The starting design is a nanobody that lies with CDR2 alongside a strand of its target and CDR3 across the neighbouring loops. The target is a secreted alpha-galactosidase from Burkholderiaceae, possibly represented here by a single domain.

Target sequence: MSSCGACSGGQDVGYVGNGDGTSNGTLTINGISVAADGTYSVAIAYVNGDSAPRSAQLSFDGAAPVSVSFPSTGGWGNVSTLTVTGAFRQGSANTLKFANPTGWAPDIDGIGAPAKQ

Starting nanobody: QVQLVESGGGLVQAGGSLRLSCAASGFIPSDKLMGWYRQAPGKEREFVAAINKRGNMEYYADSVKGRFTISRDNAKNTVYLQMNSLKPEDTAVYYCAVIERLPGRGRFRGLYWGQGTQVTVSS

Predicted structure:
């Protein structure tokens, strides 16, 4: 296991949110495959170790974002699941984007396979 | 031991494009990301973009979103940064890195670094 002595200045805000007023980083999950156009349930694996909920703005295939609240998971080592719904198109090029221009988003660990509604 | 070799830097006019490559060798644990940082003269090294091992989670700094795209080819153990709509402000040495995600506050930490490749964007 290496700790990086050459990481000087390497702790940057590199993922989702703007809780420091300057970062405003985003995450895109790409390559989401569905067999048909339609509305899908998507299980999001996340961590939110704050005691308060964190928000993220979610955009399905570039559509207008919707705000989603992610409850506390009780610690930064605890993964929980939150299910959202949105539209995808047949094929493997669908995306889901996470942002929060005003605060920190939850840590997103991934998504499960979409389930058609 | 991890080795990272960047290529693809150069001189380009504003509005132009470049594609950087980073060939990696050695063992990289599957929970680490790979990506890019950059350092302009007189500035601290800053995060640009990162991608997970599977290649389906892409992270971008605000200053480059919508213009840069990160991707990877796991068969070649290579990460790419497609840089479009380049601006003079993108002029920097670009470093490939193996990156650790730190919990909680949207933080990344670079663990291993390449030697860097110069990108110069002229107006």
């Amino acid at each position: 296991m290496s700790s990086c002595g050459a990481c000087s200045g390497g702790q940057d805000v590199g993922y989702v949110g703007n809780g420091d007023g300057t970062s405003n980083g985003t995450l895109t999950i790409n390559g989401i495959s569905v067999a048909a156009d339609g509305t899908y349930s998507v299980a999001i694996a996340y961590v939110n170790g704050d005691s308060a909920p964190r928000s993220a703005q979610l955009s399905f295939d570039g559509a207008a974002p919707v705000s989603v609240s992610f409850p506390s998971t009780g610690g930064w080592g605890n993964v929980s699941t939150l299910t959202v719904t949105g539209a995808f198109r047949q094929g493997s090029a669908n995306t889901l984007k996470f942002a929060n221009p005003t605060g920190w988003a939850p840590d997103i660990d991934g998504i499960g396979a979409p389930a058609k509604q | 031991q991890v080795q990272l070799v960047e290529s693809g830097g150069g001189l380009v006019q504003a509005g132009g494009s470049l594609r950087l490559s980073c060939a990696a060798s050695g063992f990289i644990p599957s929970d680490k990301l790979m990506g890019w940082y950059r350092q302009a003269p007189g500035k601290e090294r800053e995060f640009v973009a990162a991608i997970n091992k599977r290649g389906n989670m892409e992270y971008y700094a605000d200053s480059v979103k919508g213009r840069f795209t990160i991707s990877r080819d796991n068969a070649k153990n290579t990460v790419y940064l497609q840089m479009n709509s380049l601006k003079p402000e993108d002029t920097a040495v670009y470093y490939c890195a193996v990156i650790e995600r730190l919990p909680g506050r949207g933080r990344f930490r670079g663990l291993y670094w390449g030697q860097g490749t110069q990108v110069t964007v002229s107006s």

Residues are numbered sequentially along each chain, without an antibody numbering scheme. All structures and effects on binding are computed predictions, not measurements.

Nanobody residues Asn56, Glu58 and Tyr60 pair through their backbones with target Asn30, Thr28 and Thr26, much as adjacent strands do in a sheet. Between them, Met57 and Tyr59 rest against target Leu27. In CDR3, Arg101 forms a salt bridge with target Asp109, and Phe108 lies against target Gly14 and Tyr15. Each round mutates the best design so far, called the template, and is compared with it.

Round 1 tests E58Y in CDR2, which is predicted to destabilize the complex severely. Glu58 joins target Thr28 through the backbone and also hydrogen-bonds to target Asn30. With tyrosine, no reliable binding mode emerges. A bulky ring may be a poor substitute for the carboxylate at this polar site, and the template stays unchanged.

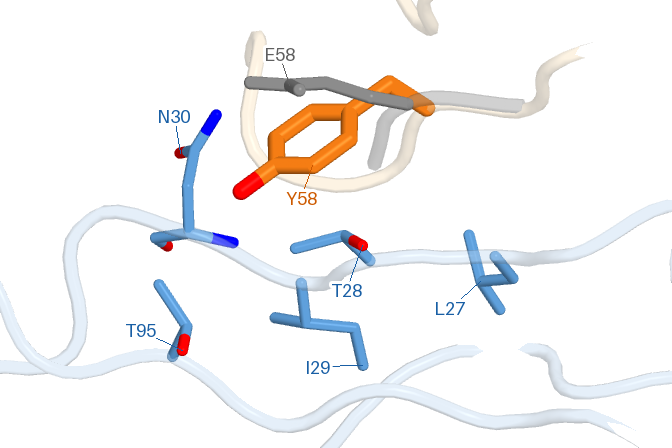
E58Y, overlaid on the template's pose near target Thr28 and Asn30, with the old side chain gray, the new one orange and target residues blue. Here and below, any dashes link polar atoms that lie close in one sampled model; the text counts only contacts that most of the models share.

In round 2, the CDR3 mutation R107L gives a far better predicted binder. Arg107 only grazes the target loop from Gln11 to Tyr15, whereas leucine settles against Asp12 and Val13. The nanobody shifts, bringing framework Tyr37 and Trp113 against target Gln11, with a hydrogen bond from Tyr37 to its backbone. A compact nonpolar group probably suits the surface around Val13 better than a long charged one. This variant becomes the template.

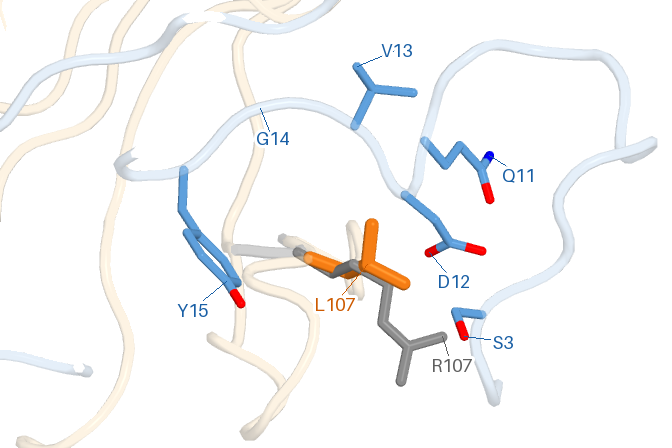
R107L beside target Gln11, Asp12, Val13 and Tyr15.

Y59L, in round 3, scores far below the template and is discarded. Tyr59 of CDR2 covers target Val16 and Leu27, but the leucine variant cannot be placed on the target with confidence. Being hydrophobic is apparently not enough, and the reach of the ring may be needed to span both residues.

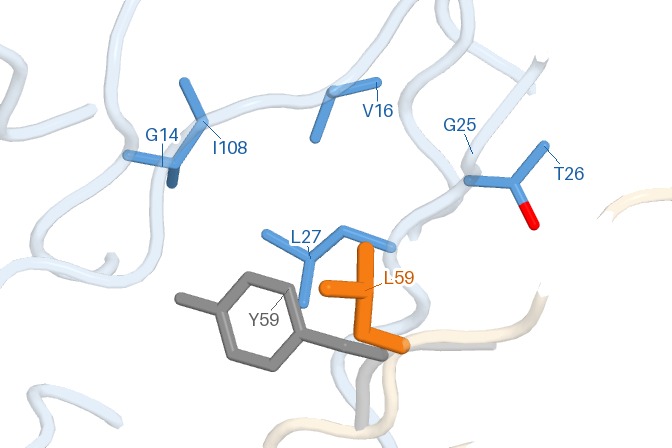
Y59L with target Val16, Thr26 and Leu27.

Round 4 introduces M57I, a much poorer predicted binder. Met57 of CDR2 nestles among target Leu27, Ile108 and Asp109, while the isoleucine variant has no well-defined position. Branching close to the backbone may prevent the fit that a slender, flexible methionine achieves. Met57 is retained.

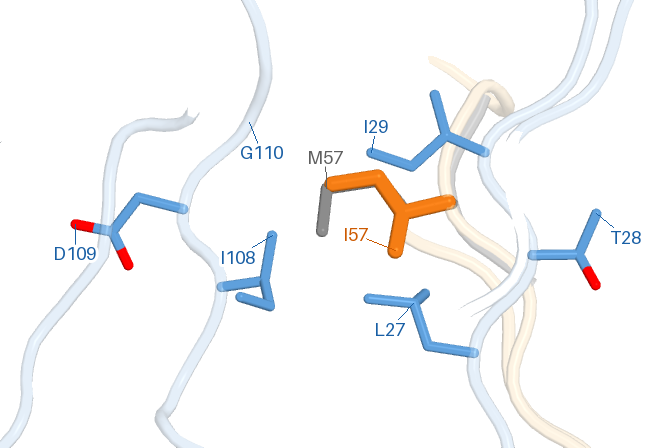
M57I, overlaid on the template's pose near target Leu27, Ile108 and Asp109.

A large destabilization is predicted for R101F in round 5. Arg101 of CDR3 makes a salt bridge to target Asp109 and a hydrogen bond to the backbone of Ile108. Phenylalanine can make neither and leans on target Tyr15 and Asp107 instead. Nanobody Tyr37, Lys65 and Gly104 also lose interactions. The new ring contacts seem not to repay the lost polar ones, and arginine stays.

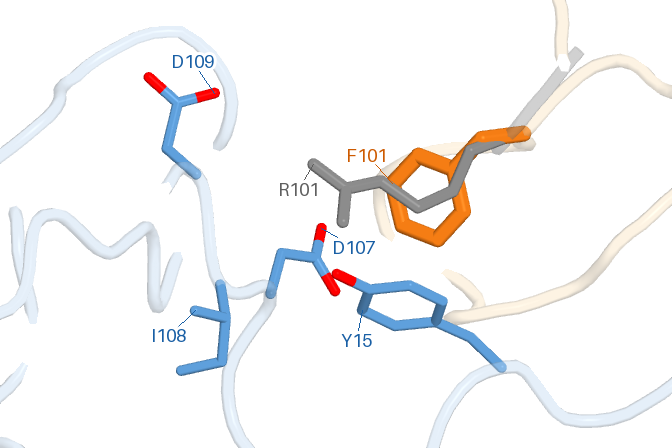
R101F among target Tyr15, Asp107, Ile108 and Asp109.

In round 6, R109Y scores about level with the template. Arg109 of CDR3 merely brushes target Met1, Ser2 and Asp12. Tyrosine reaches target Gln11, but the nanobody moves and its Tyr37 and Trp113 let go of that same residue. The gain and losses may cancel, and the mutation is not kept.

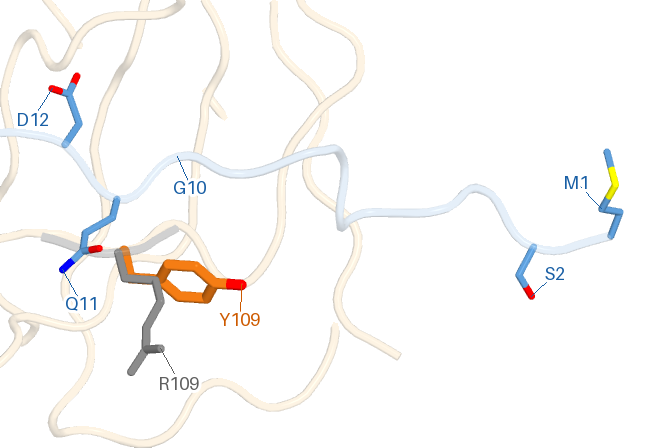
R109Y near target Met1, Ser2, Gln11 and Asp12.

Round 7 tries R109I at the same position, and it scores below the template. Isoleucine trades the faint contacts of arginine for an equally faint one with target Cys4. Nanobody Tyr37 again loses its hydrogen bond to target Gln11, this time with no substantial contact in return, which may account for the difference from tyrosine. The template stands.

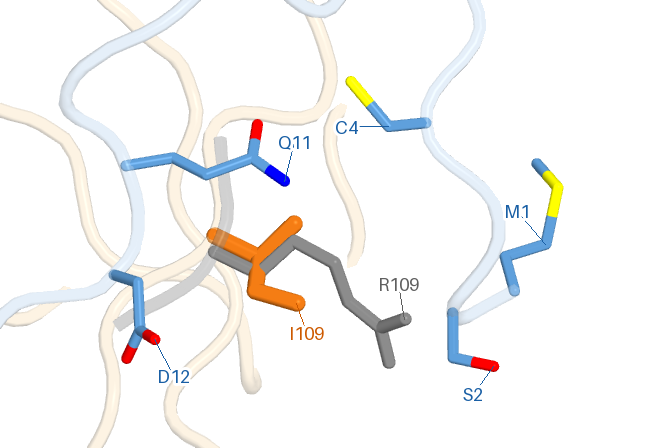
R109I near target Cys4, Gln11 and Asp12.

Round 8 combines L102R and R109D in CDR3, and the pair is predicted to stabilize the complex. Leu102 and Arg109 are both marginal to the interface, and neither replacement makes a consistent target contact. The Tyr37 hydrogen bond and the Trp113 contact with target Gln11 are also lost. The contacts therefore do not explain the gain, and neither mutation can be credited alone. Both enter the template.

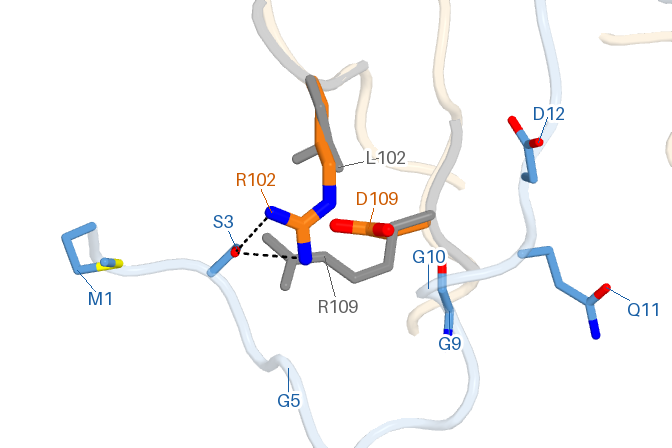
L102R and R109D near target Gly10, Gln11 and Asp12.

With G106W, round 9 yields a far poorer predicted binder. Gly106 of CDR3 sits lightly against target Val13 to Tyr15. Tryptophan adds backbone hydrogen bonds with target Gly14 and Tyr15 and presses against Arg54 and Trp104. These additions give no obvious reason for the decline, although the loop may depend on a conformation that glycine adopts most easily. The mutation is dropped.

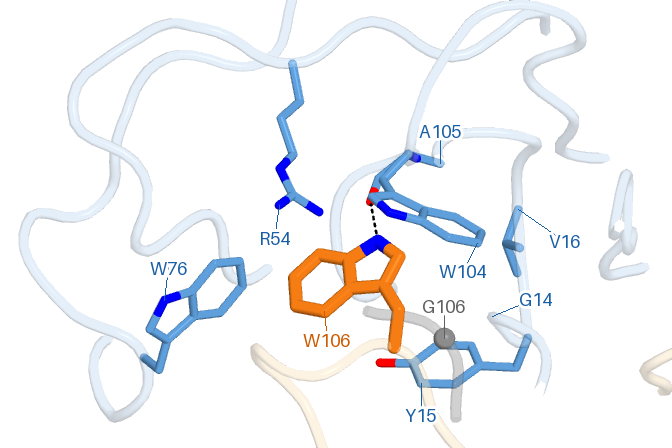
G106W with target Gly14, Tyr15, Arg54 and Trp104.

G106F follows in round 10 and also scores far below the template. In place of glycine's light touch, the ring meets target Tyr15 and Trp104, while nanobody Gly104 loses its hydrogen bond to target Arg54. Both aromatic replacements thus add contact at a predicted cost, suggesting that this part of the loop needs to stay small or flexible. Gly106 remains.

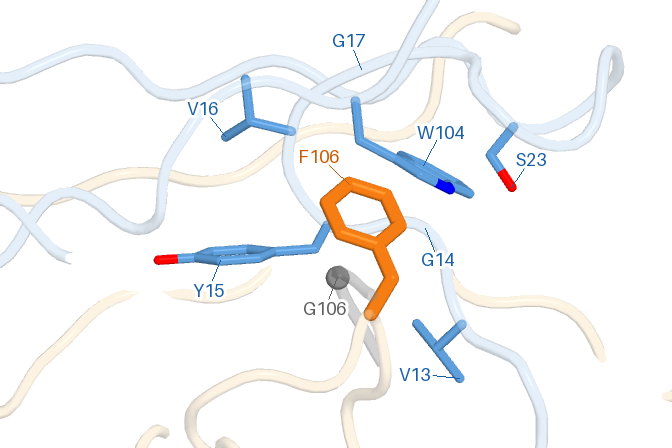
G106F with target Gly14, Tyr15 and Trp104.

In round 11, M57Y is predicted to destabilize the complex greatly. Tyrosine keeps methionine's contact with target Leu27, but exchanges Ile108 and Asp109 for Ile29 as the nanobody shifts. Together with the isoleucine result, this points to a site that prefers a narrow, adaptable side chain. The template is unchanged.

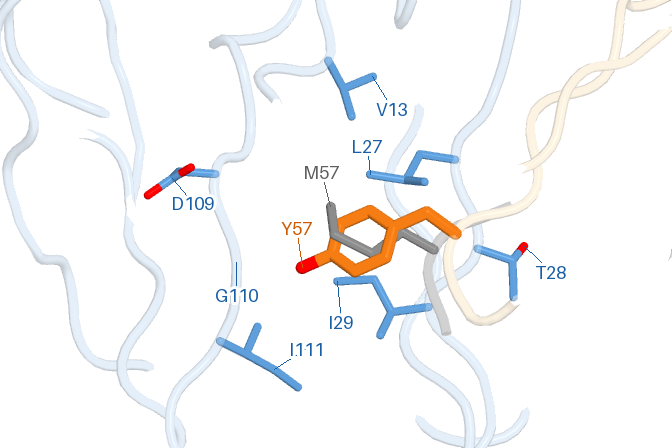
M57Y with target Leu27, Ile29 and Asp109.

Y59M, the mutation in round 12, makes a much poorer predicted binder and is set aside. Methionine still touches target Leu27 but misses Val16, which tyrosine also covers. As with leucine, an aliphatic chain seems unable to stand in for the broad aromatic face.

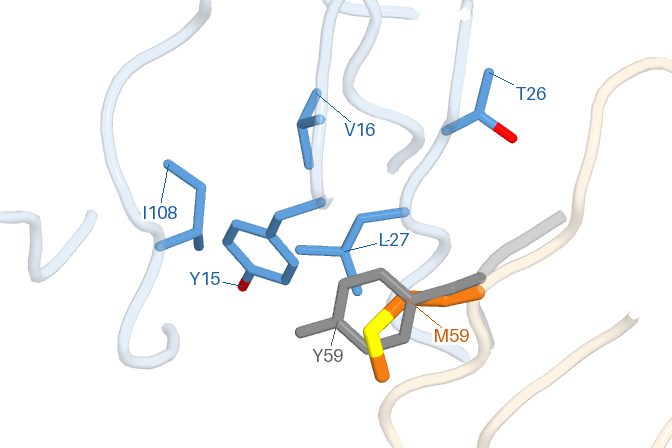
Y59M with target Val16 and Leu27.

Round 13 makes the conservative mutation E58D, which scores far below the template. Aspartate preserves the charge, the backbone pairing with target Thr28 and the hydrogen bond to Asn30, so the contacts leave the drop unexplained. The shorter side chain may meet Asn30 with less favorable geometry, or aspartate may suit a strand less well. Glu58 is kept.

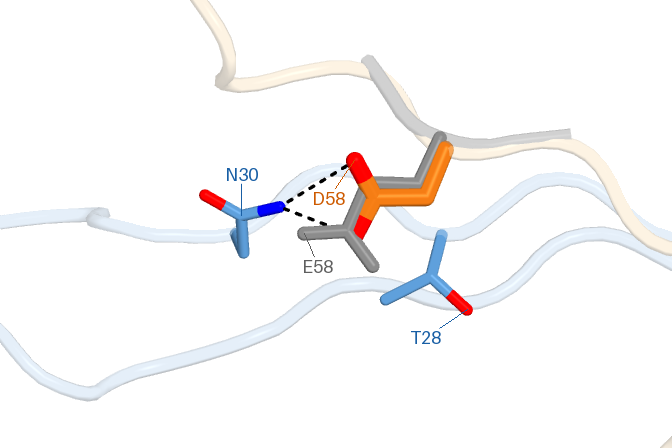
E58D beside target Thr28 and Asn30.

In round 14, F108G in CDR3 produces a better predicted binder. Phe108 lies against target Val13, and glycine makes no lasting contact. As the nanobody resettles, its Leu33 and Tyr59 take over Val13, and Phe47 moves from Val13 to target Tyr15. Nanobody Arg101 gives up its hydrogen bond to target Ile108. Removing the ring probably lets the surrounding residues fit the target loop more closely, and this variant becomes the template.

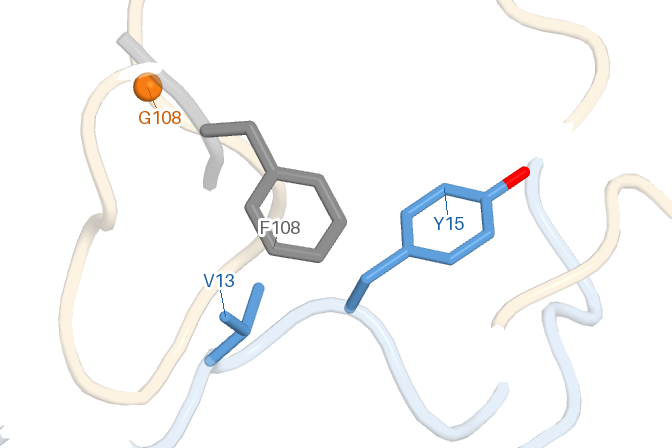
F108G near target Val13 and Tyr15.

Round 15 examines G55L in CDR2, with a large predicted destabilization. The backbone of Gly55 hydrogen-bonds to target Asn30, whereas leucine is found against target Ala6, Cys7 and Ser8. Nanobody Tyr59 and Arg101 gain contacts, but Lys65 ends up near the like-charged target Lys97. A side chain here may disturb the turn that leads into the strand pairing. Glycine is retained.

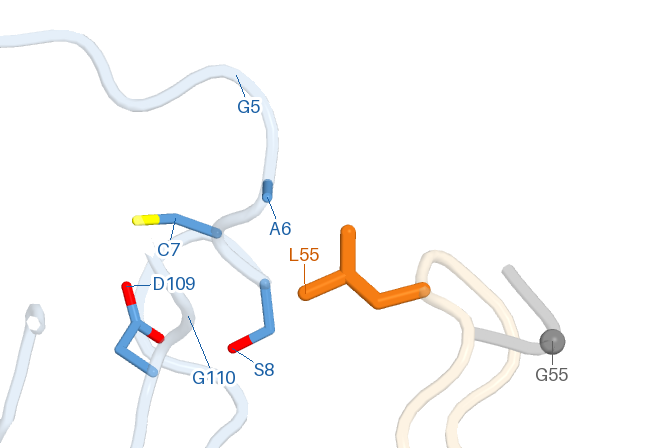
G55L near target Ala6, Cys7 and Ser8, with the template overlaid on the variant's pose.

G104H, in round 16, is a far poorer predicted binder and is not adopted. Gly104 of CDR3 makes backbone hydrogen bonds to target Arg54 and Asp107. Histidine keeps only the second and rests on target Trp76. The nanobody shifts, separating its Met57 from target Ile108, Arg102 from Gly14 and Arg105 from Trp104. Making room for the ring appears to unseat the loop.

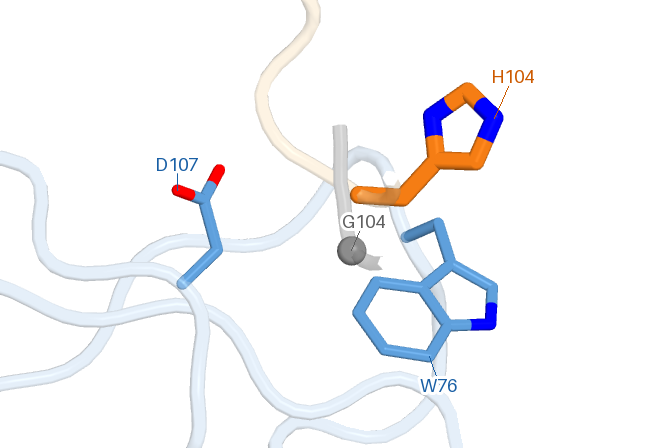
G104H near target Trp76 and Asp107, with the template overlaid on the variant's pose.

In round 17, E58M scores far below the template, which again stays in place. Glu58 pairs with target Thr28 and both touches and hydrogen-bonds to Asn30. Methionine is similar in length but lacks the carboxylate, and no dependable complex is predicted. Taken with tyrosine and aspartate, this suggests that the site needs both the reach and the polar tip of glutamate.

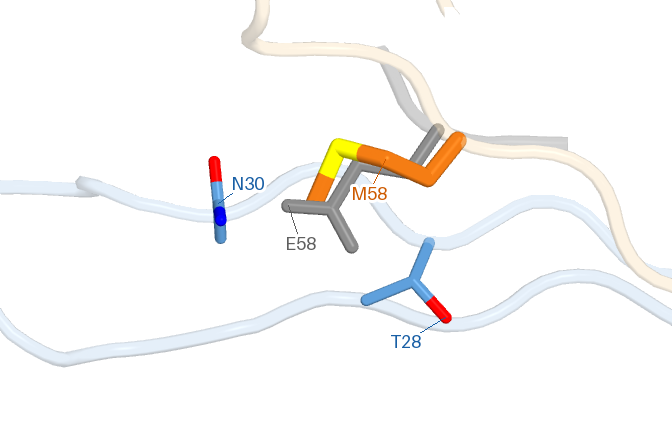
E58M beside target Thr28 and Asn30.

The best design overall is the template from round 14, which carries L102R, R107L, F108G and R109D. It is a far better predicted binder than the starting nanobody, and its interface is modelled with confidence.

Final nanobody: QVQLVESGGGLVQAGGSLRLSCAASGFIPSDKLMGWYRQAPGKEREFVAAINKRGNMEYYADSVKGRFTISRDNAKNTVYLQMNSLKPEDTAVYYCAVIERRPGRGLGDGLYWGQGTQVTVSS

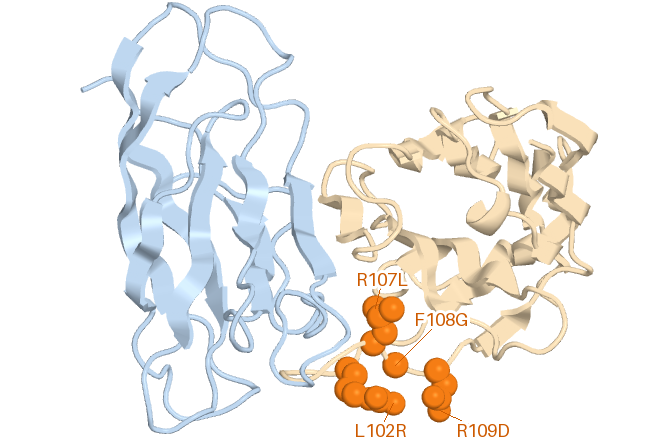
The final complex, with the target pale blue, the nanobody pale orange and side chains that differ from the start as orange spheres.

Against this target, the predictions favor a binder that pairs its backbone with the stretch from Thr26 to Asn30. On the binder, this calls for glycine at 55, a slender methionine at 57 against target Leu27 and Ile108, glutamate at 58 facing Asn30, and tyrosine at 59 spanning Val13, Val16 and Leu27. Every replacement tried at these positions carries a large predicted penalty, even the conservative ones.

Around target Val13 and Tyr15, the predictions favor nonpolar contact without crowding. Binder Leu33, Phe47 and Leu107 supply the contact, while glycine at 108 appears to leave them room. Binder positions 104 and 106 are best left as glycine, whose backbones hydrogen-bond to target Arg54 and Asp107, and to Gly14, respectively. Arginine is preferred to phenylalanine at 101, though its partner in the final model is the backbone of target Gly10. Binder Arg105 forms a salt bridge with target Asp50 but is untested, and Arg102 and Asp109 are supported only as a pair. The changes to avoid are bulky side chains at binder glycines 55, 104 and 106, and substitutions along the paired CDR2 segment, even when they seem to offer more contact.